# Mutational analysis of a nanobody against a copper-binding protein

The target was a copper-binding protein from Roseobacteraceae.

Target sequence: MYNSVRKTAMVSVTVGLVLSAGSAVAQTHYVLIHDRGFFPAVTYLQPGDKVQFTNEASDVRSILGDRKSWKSGNMSRGQTFTYPVDSKTPLQFVATGETRYGEVSYTGEISFAAPPLSE

Starting nanobody, numbered sequentially along the chain: DVQLVESGGGLVQAGGSLRLSCAASGFTFNIPASYWGRQAPGKGREWVSGIVNDTPQIAYASSVKGRFTISRDNAKNTLYLQMNNLKPEDTALYYCARYVSENKDKQKLYWGQGTQVTVSS

Predicted starting complex, target first:
């Protein structure tokens, strides 16, 4: 069970690290699982944030964090799964599923870097 | 409650253009991401294009890239899909889906009823 700990923080706070890492409010970032991939393909966020996945693929999908660090379990169409991210969370995750054409697998990513500017 | 209404569909000849709109109404606080999907008769739903508000990512399905353009007007809470060089295989019910934050702990994906696009060959 991951923890949306938010307490980060608390507080004896001395070095400016608490100001950057100890946010009291986590942001939730939304990722759609569709039949052929994730949207967005890369989610830019900070440690302490959450990712909410929604399965809009035609069939069941399961998501695994890299090296099986976390898992959603089976997700039917319309189901959601929310994962809190910390500084140790692996950057890649994979959806797998069975379709009438066989098994599918595709990768999505999180990134702690600044997002690119839209052109 | 949140309502999404698509418009702009219709019958068009191959090679033509249409512009779809998806207006959001009702009580909305934040719409961090939106997308267009479509469903042709007898086929599953297909993701077409999406746009993310706070990390400006726009993506397209390969079948429409270069022909379709997604955009939005945040002041009007409206999502658009410009469809150019339409082909018969683009015939489908087009629907928008939008994530709406009702509060910081409750997030929901809403769908419209769709607008029909028919491209004659």

All structures were computed rather than measured, and each change in binding reflects how a prediction model rated that variant's interface.

## The CDR loops along the target's strands

The first round combined Gln57→Val in the binder's CDR2 with Tyr99→Ala in CDR3, and the variant underperformed the starting design in silico. Gln57 had hydrogen-bonded to the backbone of target Val42 and rested against target Tyr44, while Tyr99 had contacted target Tyr30 and hydrogen-bonded to target Thr54. Neither replacement side chain can form such bonds, a plausible cost, although the model could not place the variant reliably.

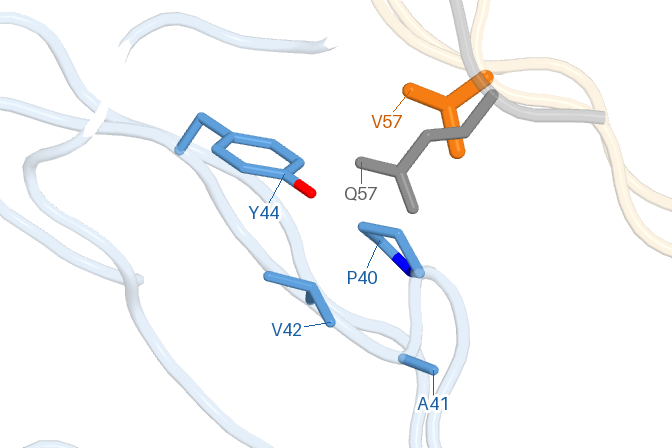
Gln57→Val overlaid on the earlier pose near target Val42 and Tyr44, with the old side chain gray, the new one orange and target residues blue. Throughout, dashed lines are the polar contacts of just the one model drawn; the description keeps to bonds found in a majority of the models.

With Gln107→Gly alone in CDR3, the nanobody was far more likely to bind, by the model, and this variant became the incumbent. The glutamine had lain against target Tyr30 and hydrogen-bonded to it. Glycine instead bonded through its backbone to target Tyr30 and Gln52, suggesting that removing the side chain let the loop settle closer to these strands.

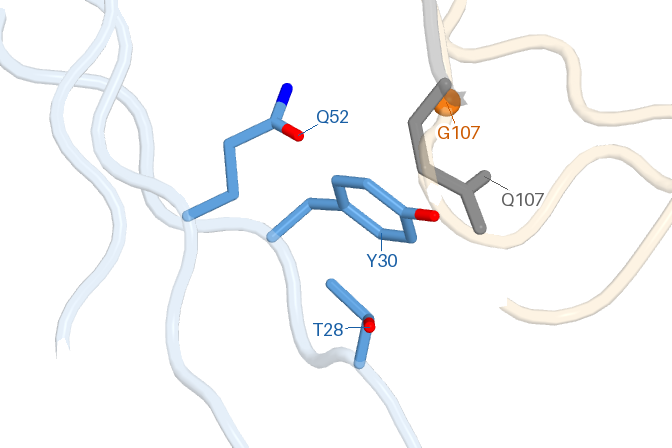
Gln107→Gly beside target Thr28, Tyr30 and Gln52.

Pairing Pro32→Ile in CDR1 with Tyr99→Phe made binding less likely in the model. Both positions still touched target Tyr30, but phenylalanine lacked the hydroxyl that had bonded to target Thr54. That loss may have outweighed new contacts made by binder Pro56 and Lys106, though the proline replacement could also have mattered.

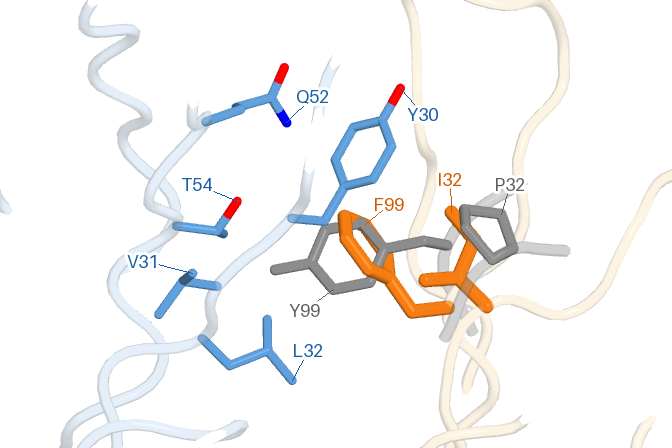
Tyr99→Phe and Pro32→Ile near target Tyr30 and Thr54.

Ala33→Gln in CDR1 and Pro56→Leu in CDR2 together outperformed the incumbent in silico and were carried forward. Whereas alanine had made no lasting contact, Gln33 reached target Tyr30 and Phe39 and hydrogen-bonded to the latter's backbone. Leu56 only grazed target Ser118, against which proline had rested. The contacts pointed toward the longer, polar glutamine, but neither mutation was tested alone.

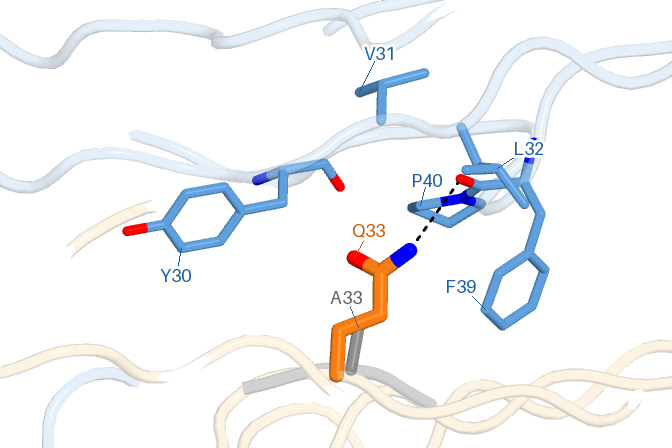
Ala33→Gln beside target Tyr30 and Phe39.

The next round introduced Gln33→Ile with Thr55→Leu in CDR2, and the variant underperformed by a wide margin in silico. Ile33 still met target Tyr30 and Phe39, and position 55 stayed against target Pro115. However, the hydrogen bond to the target Phe39 backbone disappeared, as did that between binder Gly107 and target Gln52. Hydrophobic contact apparently did not compensate.

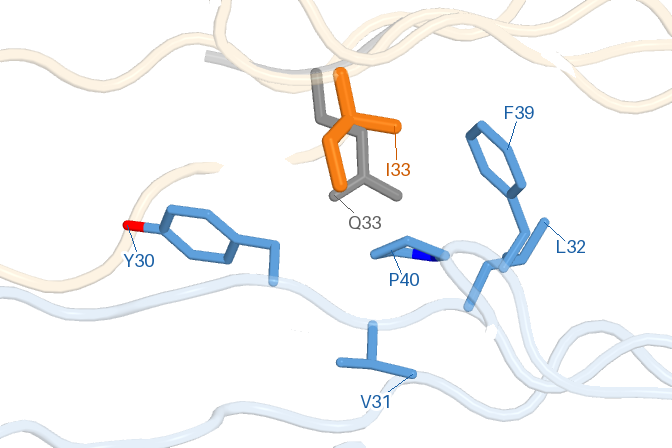
Gln33→Ile beside target Tyr30 and Phe39.

## The surface around target Phe39 and Leu32

Ala59→Met in CDR2, combined with Gly107→Phe, left the nanobody far less likely to bind, by the model. In the incumbent, Ala59 sat against target Phe39 and the Gly107 backbone bonded to target Gln52. Larger side chains may have crowded either site, but no dependable structure emerged to confirm this.

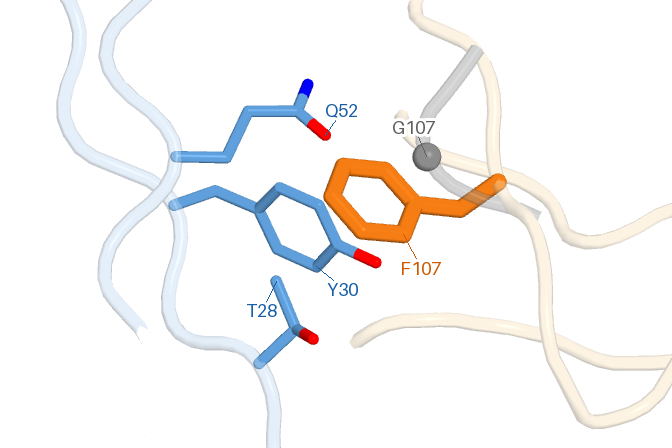
Gly107→Phe overlaid on the earlier pose near target Tyr30 and Gln52.

The CDR2 mutations Gly50→Lys and Gln57→Ser greatly underperformed in silico. The binding geometry became uncertain, leaving only the old contacts as a guide. Gly50 had just brushed target Phe39, where a long, charged lysine would probably fit poorly, and serine may have been too short to preserve the bond from Gln57 to target Val42.

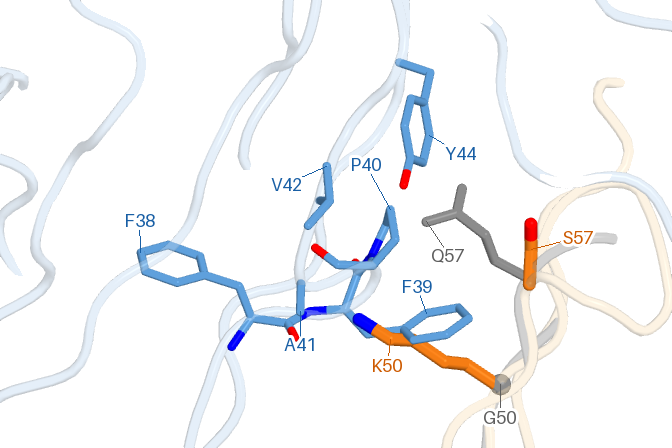
Gln57→Ser and Gly50→Lys overlaid on the earlier pose near target Phe39, Val42 and Tyr44.

When Gly50→Lys was paired with Tyr99→Phe, the model again judged binding far less likely. It found no convincing arrangement for the complex. The recurrence cast suspicion on lysine beside target Phe39, although this variant also lacked the hydroxyl through which Tyr99 bonded to target Thr54.

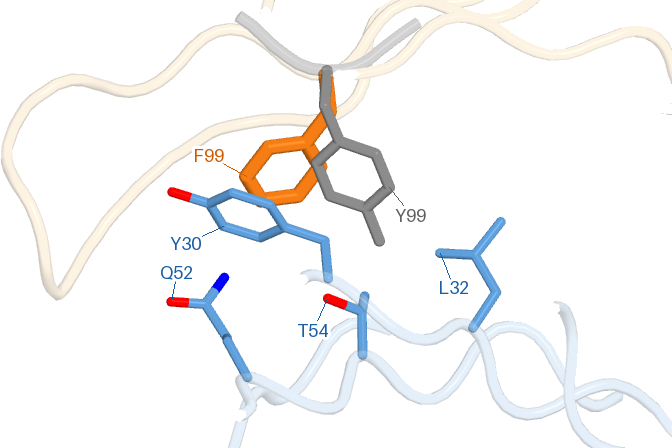
Tyr99→Phe near target Tyr30, Leu32 and Thr54.

In CDR1, Ser34→Thr with Tyr35→Asp underperformed the incumbent severely in silico. Tyr35 had leaned on target Leu32, whereas aspartate only skimmed target Leu32 and Phe39. Position 34 lost its faint contact with target Phe39, and the binder shifted. Exchanging an aromatic ring for a short, charged group probably suited this hydrophobic patch poorly.

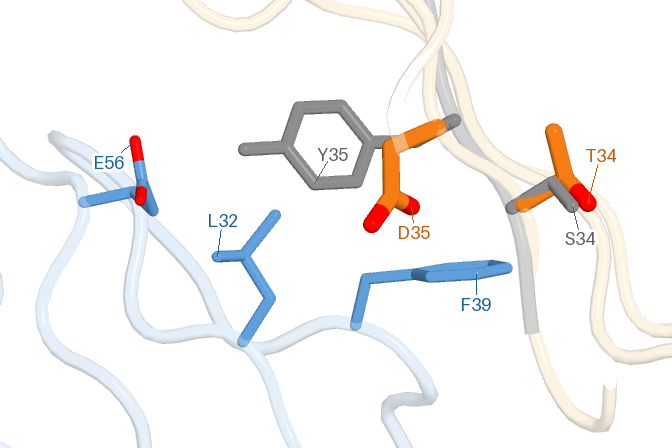
Tyr35→Asp and Ser34→Thr near target Leu32 and Phe39.

A variant carrying Tyr35→Thr and Gly50→Phe was also far less likely to bind, by the model. Its position on the target was unresolved. Threonine may have been too small to cover target Leu32, or phenylalanine too large to fit beside target Phe39 despite its compatible chemistry.

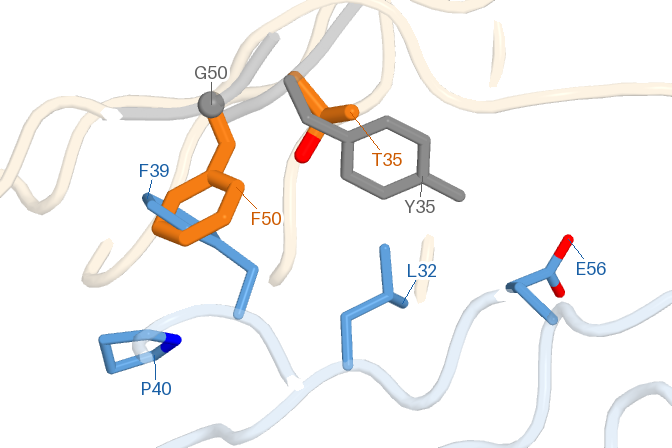
Gly50→Phe and Tyr35→Thr overlaid on the earlier pose near target Leu32 and Phe39.

## CDR2 and the target's loops

Val52→Thr and Asp54→Gly, both in CDR2, performed about level with the incumbent in silico and were not retained. Threonine, similar in shape to valine, preserved the contacts with target Phe39 and Pro40, while position 54 engaged the target in neither form. Binder Trp47 and Leu56 gained contact with target Leu32 and Ser118, respectively, perhaps offsetting the separation of binder Gln57 from target Tyr44.

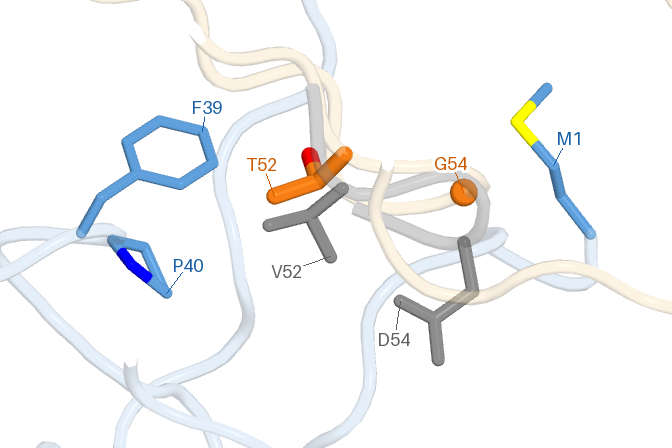
Val52→Thr and Asp54→Gly with target Phe39 and Pro40.

Leu56→Tyr and Ile58→Gly made binding far less likely in the model. Tyr56 met target Leu117 rather than Ser118, and position 58 lost its light touch on target Phe39. The binder moved, giving up several interactions, including the bond from its Gln57 to the target Val42 backbone. Either the bulky ring or the flexible glycine could have displaced CDR2.

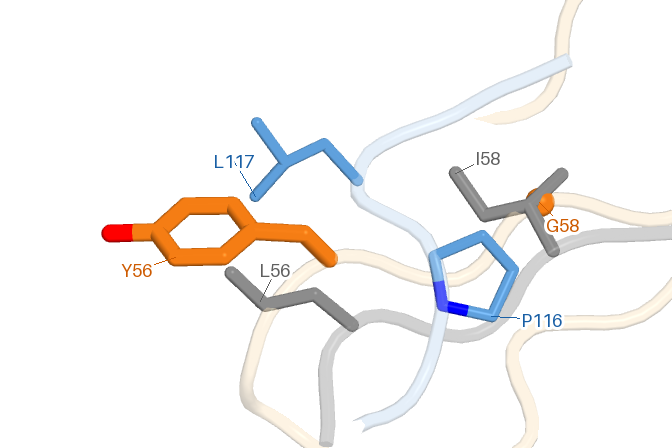
Leu56→Tyr and Ile58→Gly with target Pro116 and Leu117, the old binder overlaid on the new pose.

The neighboring mutations Asn53→Val and Asp54→Tyr outperformed the incumbent in silico, and both were adopted. Neither original residue had made a persistent contact, nor did Val53, but Tyr54 formed a backbone-to-backbone hydrogen bond with target Ser118. Binder Leu56 now rested on that serine, and binder Trp47 on target Leu32. Binder Arg45 exchanged packing against target Arg77 for a backbone hydrogen bond, while binder Pro32 left target Tyr30. Because Tyr54 bonded through its main chain, the benefit may have come from loop shape, to which either mutation could have contributed.

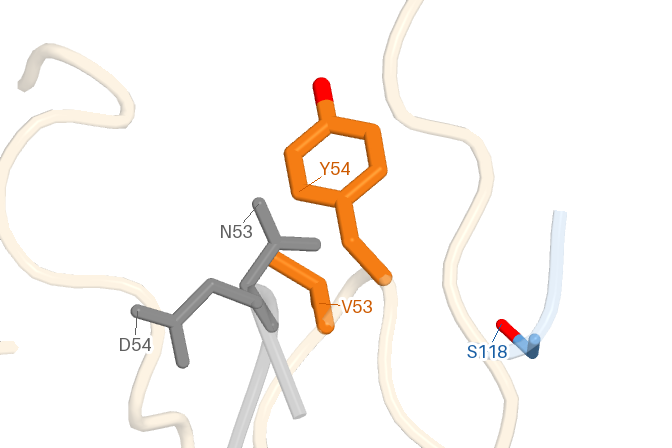
Asp54→Tyr and Asn53→Val with target Ser118, the old binder overlaid on the new pose.

Against this incumbent, Leu56→Ser with Tyr99→Phe underperformed in silico. Leu56 had contacted target Pro116 and Ser118 and shared a main-chain hydrogen bond with the proline; serine kept only the contact with target Ser118. Position 99 touched target Tyr30 with either ring, so the visible loss lay at position 56, although the pairing left the cause open.

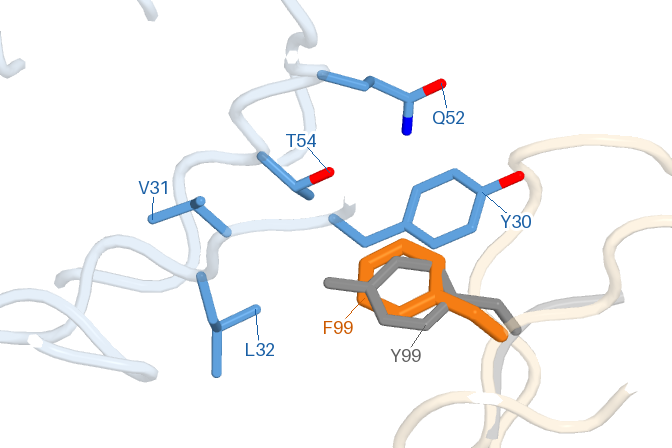
Tyr99→Phe near target Tyr30, Gln52 and Thr54.

## From target Tyr30 and Val42 to the C-terminal loop

By the model, Gln33→Leu together with Gln57→Glu made the nanobody far less likely to bind. Gln33, which in this incumbent bonded to the backbone of target Tyr30, gave way to purely nonpolar contact with target Tyr30 and Phe39. Glu57 traded target Val42 and Tyr44 for Pro40 and a bond to the Ala41 backbone, and the binder shifted. Neither new side chain can ordinarily donate a hydrogen bond as glutamine does, and fresh backbone bonds from binder Lys104 and Lys106 apparently did not make up the difference.

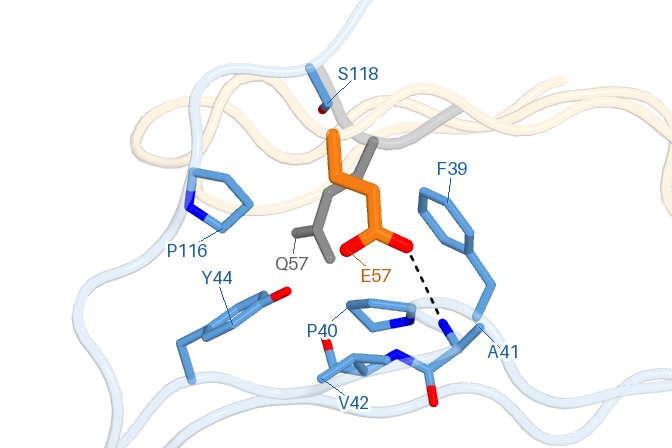
Gln57→Glu near target Pro40, Ala41, Val42 and Tyr44.

Tested alone, Gly107→His underperformed in silico. Histidine kept the backbone bond to target Gln52 and added packing and hydrogen bonding with target Tyr30, while binder Ser62 gained a bond to target Arg36. These contacts did not explain the decline. Since glycine had also surpassed glutamine here, the loop may have benefited from its conformational freedom.

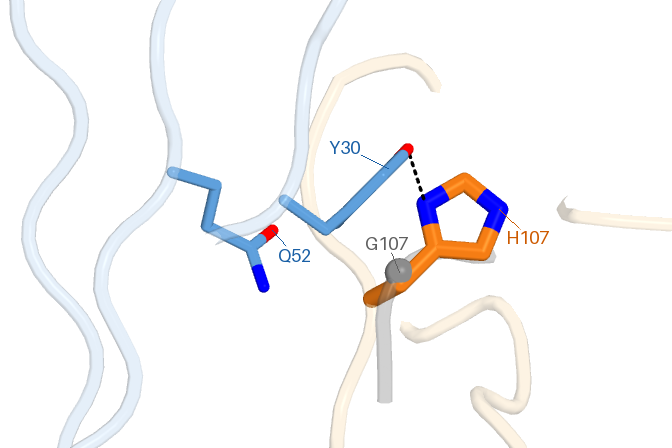
Gly107→His beside target Tyr30 and Gln52.

A round combining Gly50→Arg and Thr55→Ser in CDR2 left the nanobody far less likely to bind than the incumbent, by the model. Gly50 had lain just within reach of target Phe39, and Thr55 had made only glancing contact with target Pro116, Leu117 and Ser118. The variant's own contacts could not be established. Arginine, like lysine and phenylalanine before it, may have been too large for the space beside target Phe39, although no mutation at position 50 was tested alone.

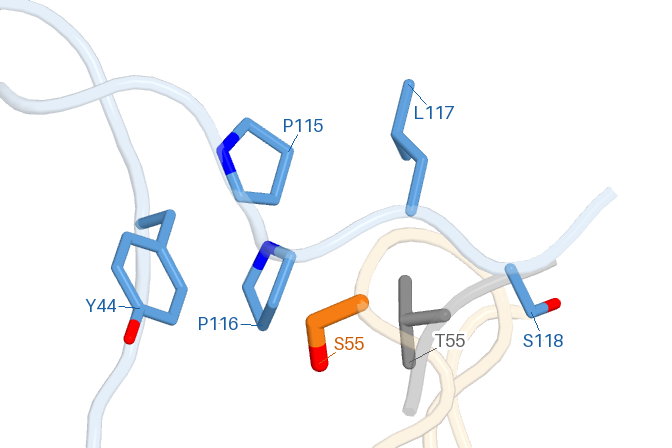
Thr55→Ser overlaid on the earlier pose near target Pro116, Leu117 and Ser118.

## The interface as a whole

The best design carried Ala33→Gln, Asn53→Val, Asp54→Tyr, Pro56→Leu and Gln107→Gly. It far outperformed the starting nanobody in silico, and its interface was predicted with confidence.

Final sequence: DVQLVESGGGLVQAGGSLRLSCAASGFTFNIPQSYWGRQAPGKGREWVSGIVVYTLQIAYASSVKGRFTISRDNAKNTLYLQMNNLKPEDTALYYCARYVSENKDKGKLYWGQGTQVTVSS

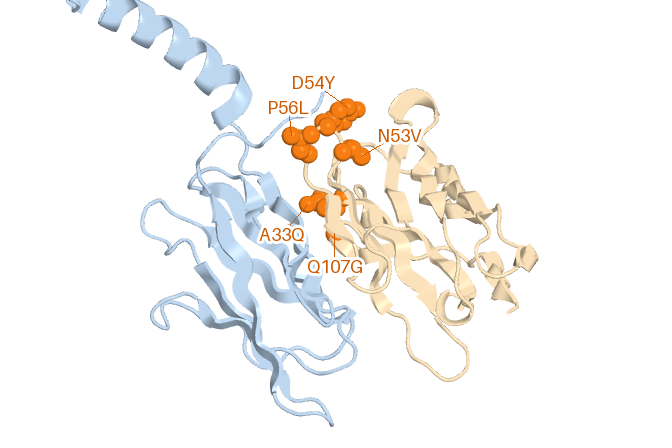
The whole final complex, with the target pale blue, the binder pale orange and side chains that differ from the start as orange spheres.

The predictions favored a binder that covered the target's hydrophobic Leu32, Phe39 and Pro40 patch with aromatic Tyr35 and Trp47, a small Ala59 and a compact, branched residue at position 52. Binder Ile31 and Tyr99 lay against target Tyr30. Binder Arg45 formed a salt bridge with target Glu56, which binder Leu109 and Trp111 also contacted, although these positions were never varied.

Around this core, the model favored hydrogen bonds involving the main chain: glutamines at binder positions 33 and 57 to reach the target backbone, glycine at 107 beside target Gln52, and Tyr54 and Leu56 along the target's C-terminal loop. It disfavored glutamine or histidine at position 107. On the less direct evidence of paired mutations, the predictions also argued against bulk at position 50, small polar residues at 35, and replacement of Gln33, Gln57 or Tyr99.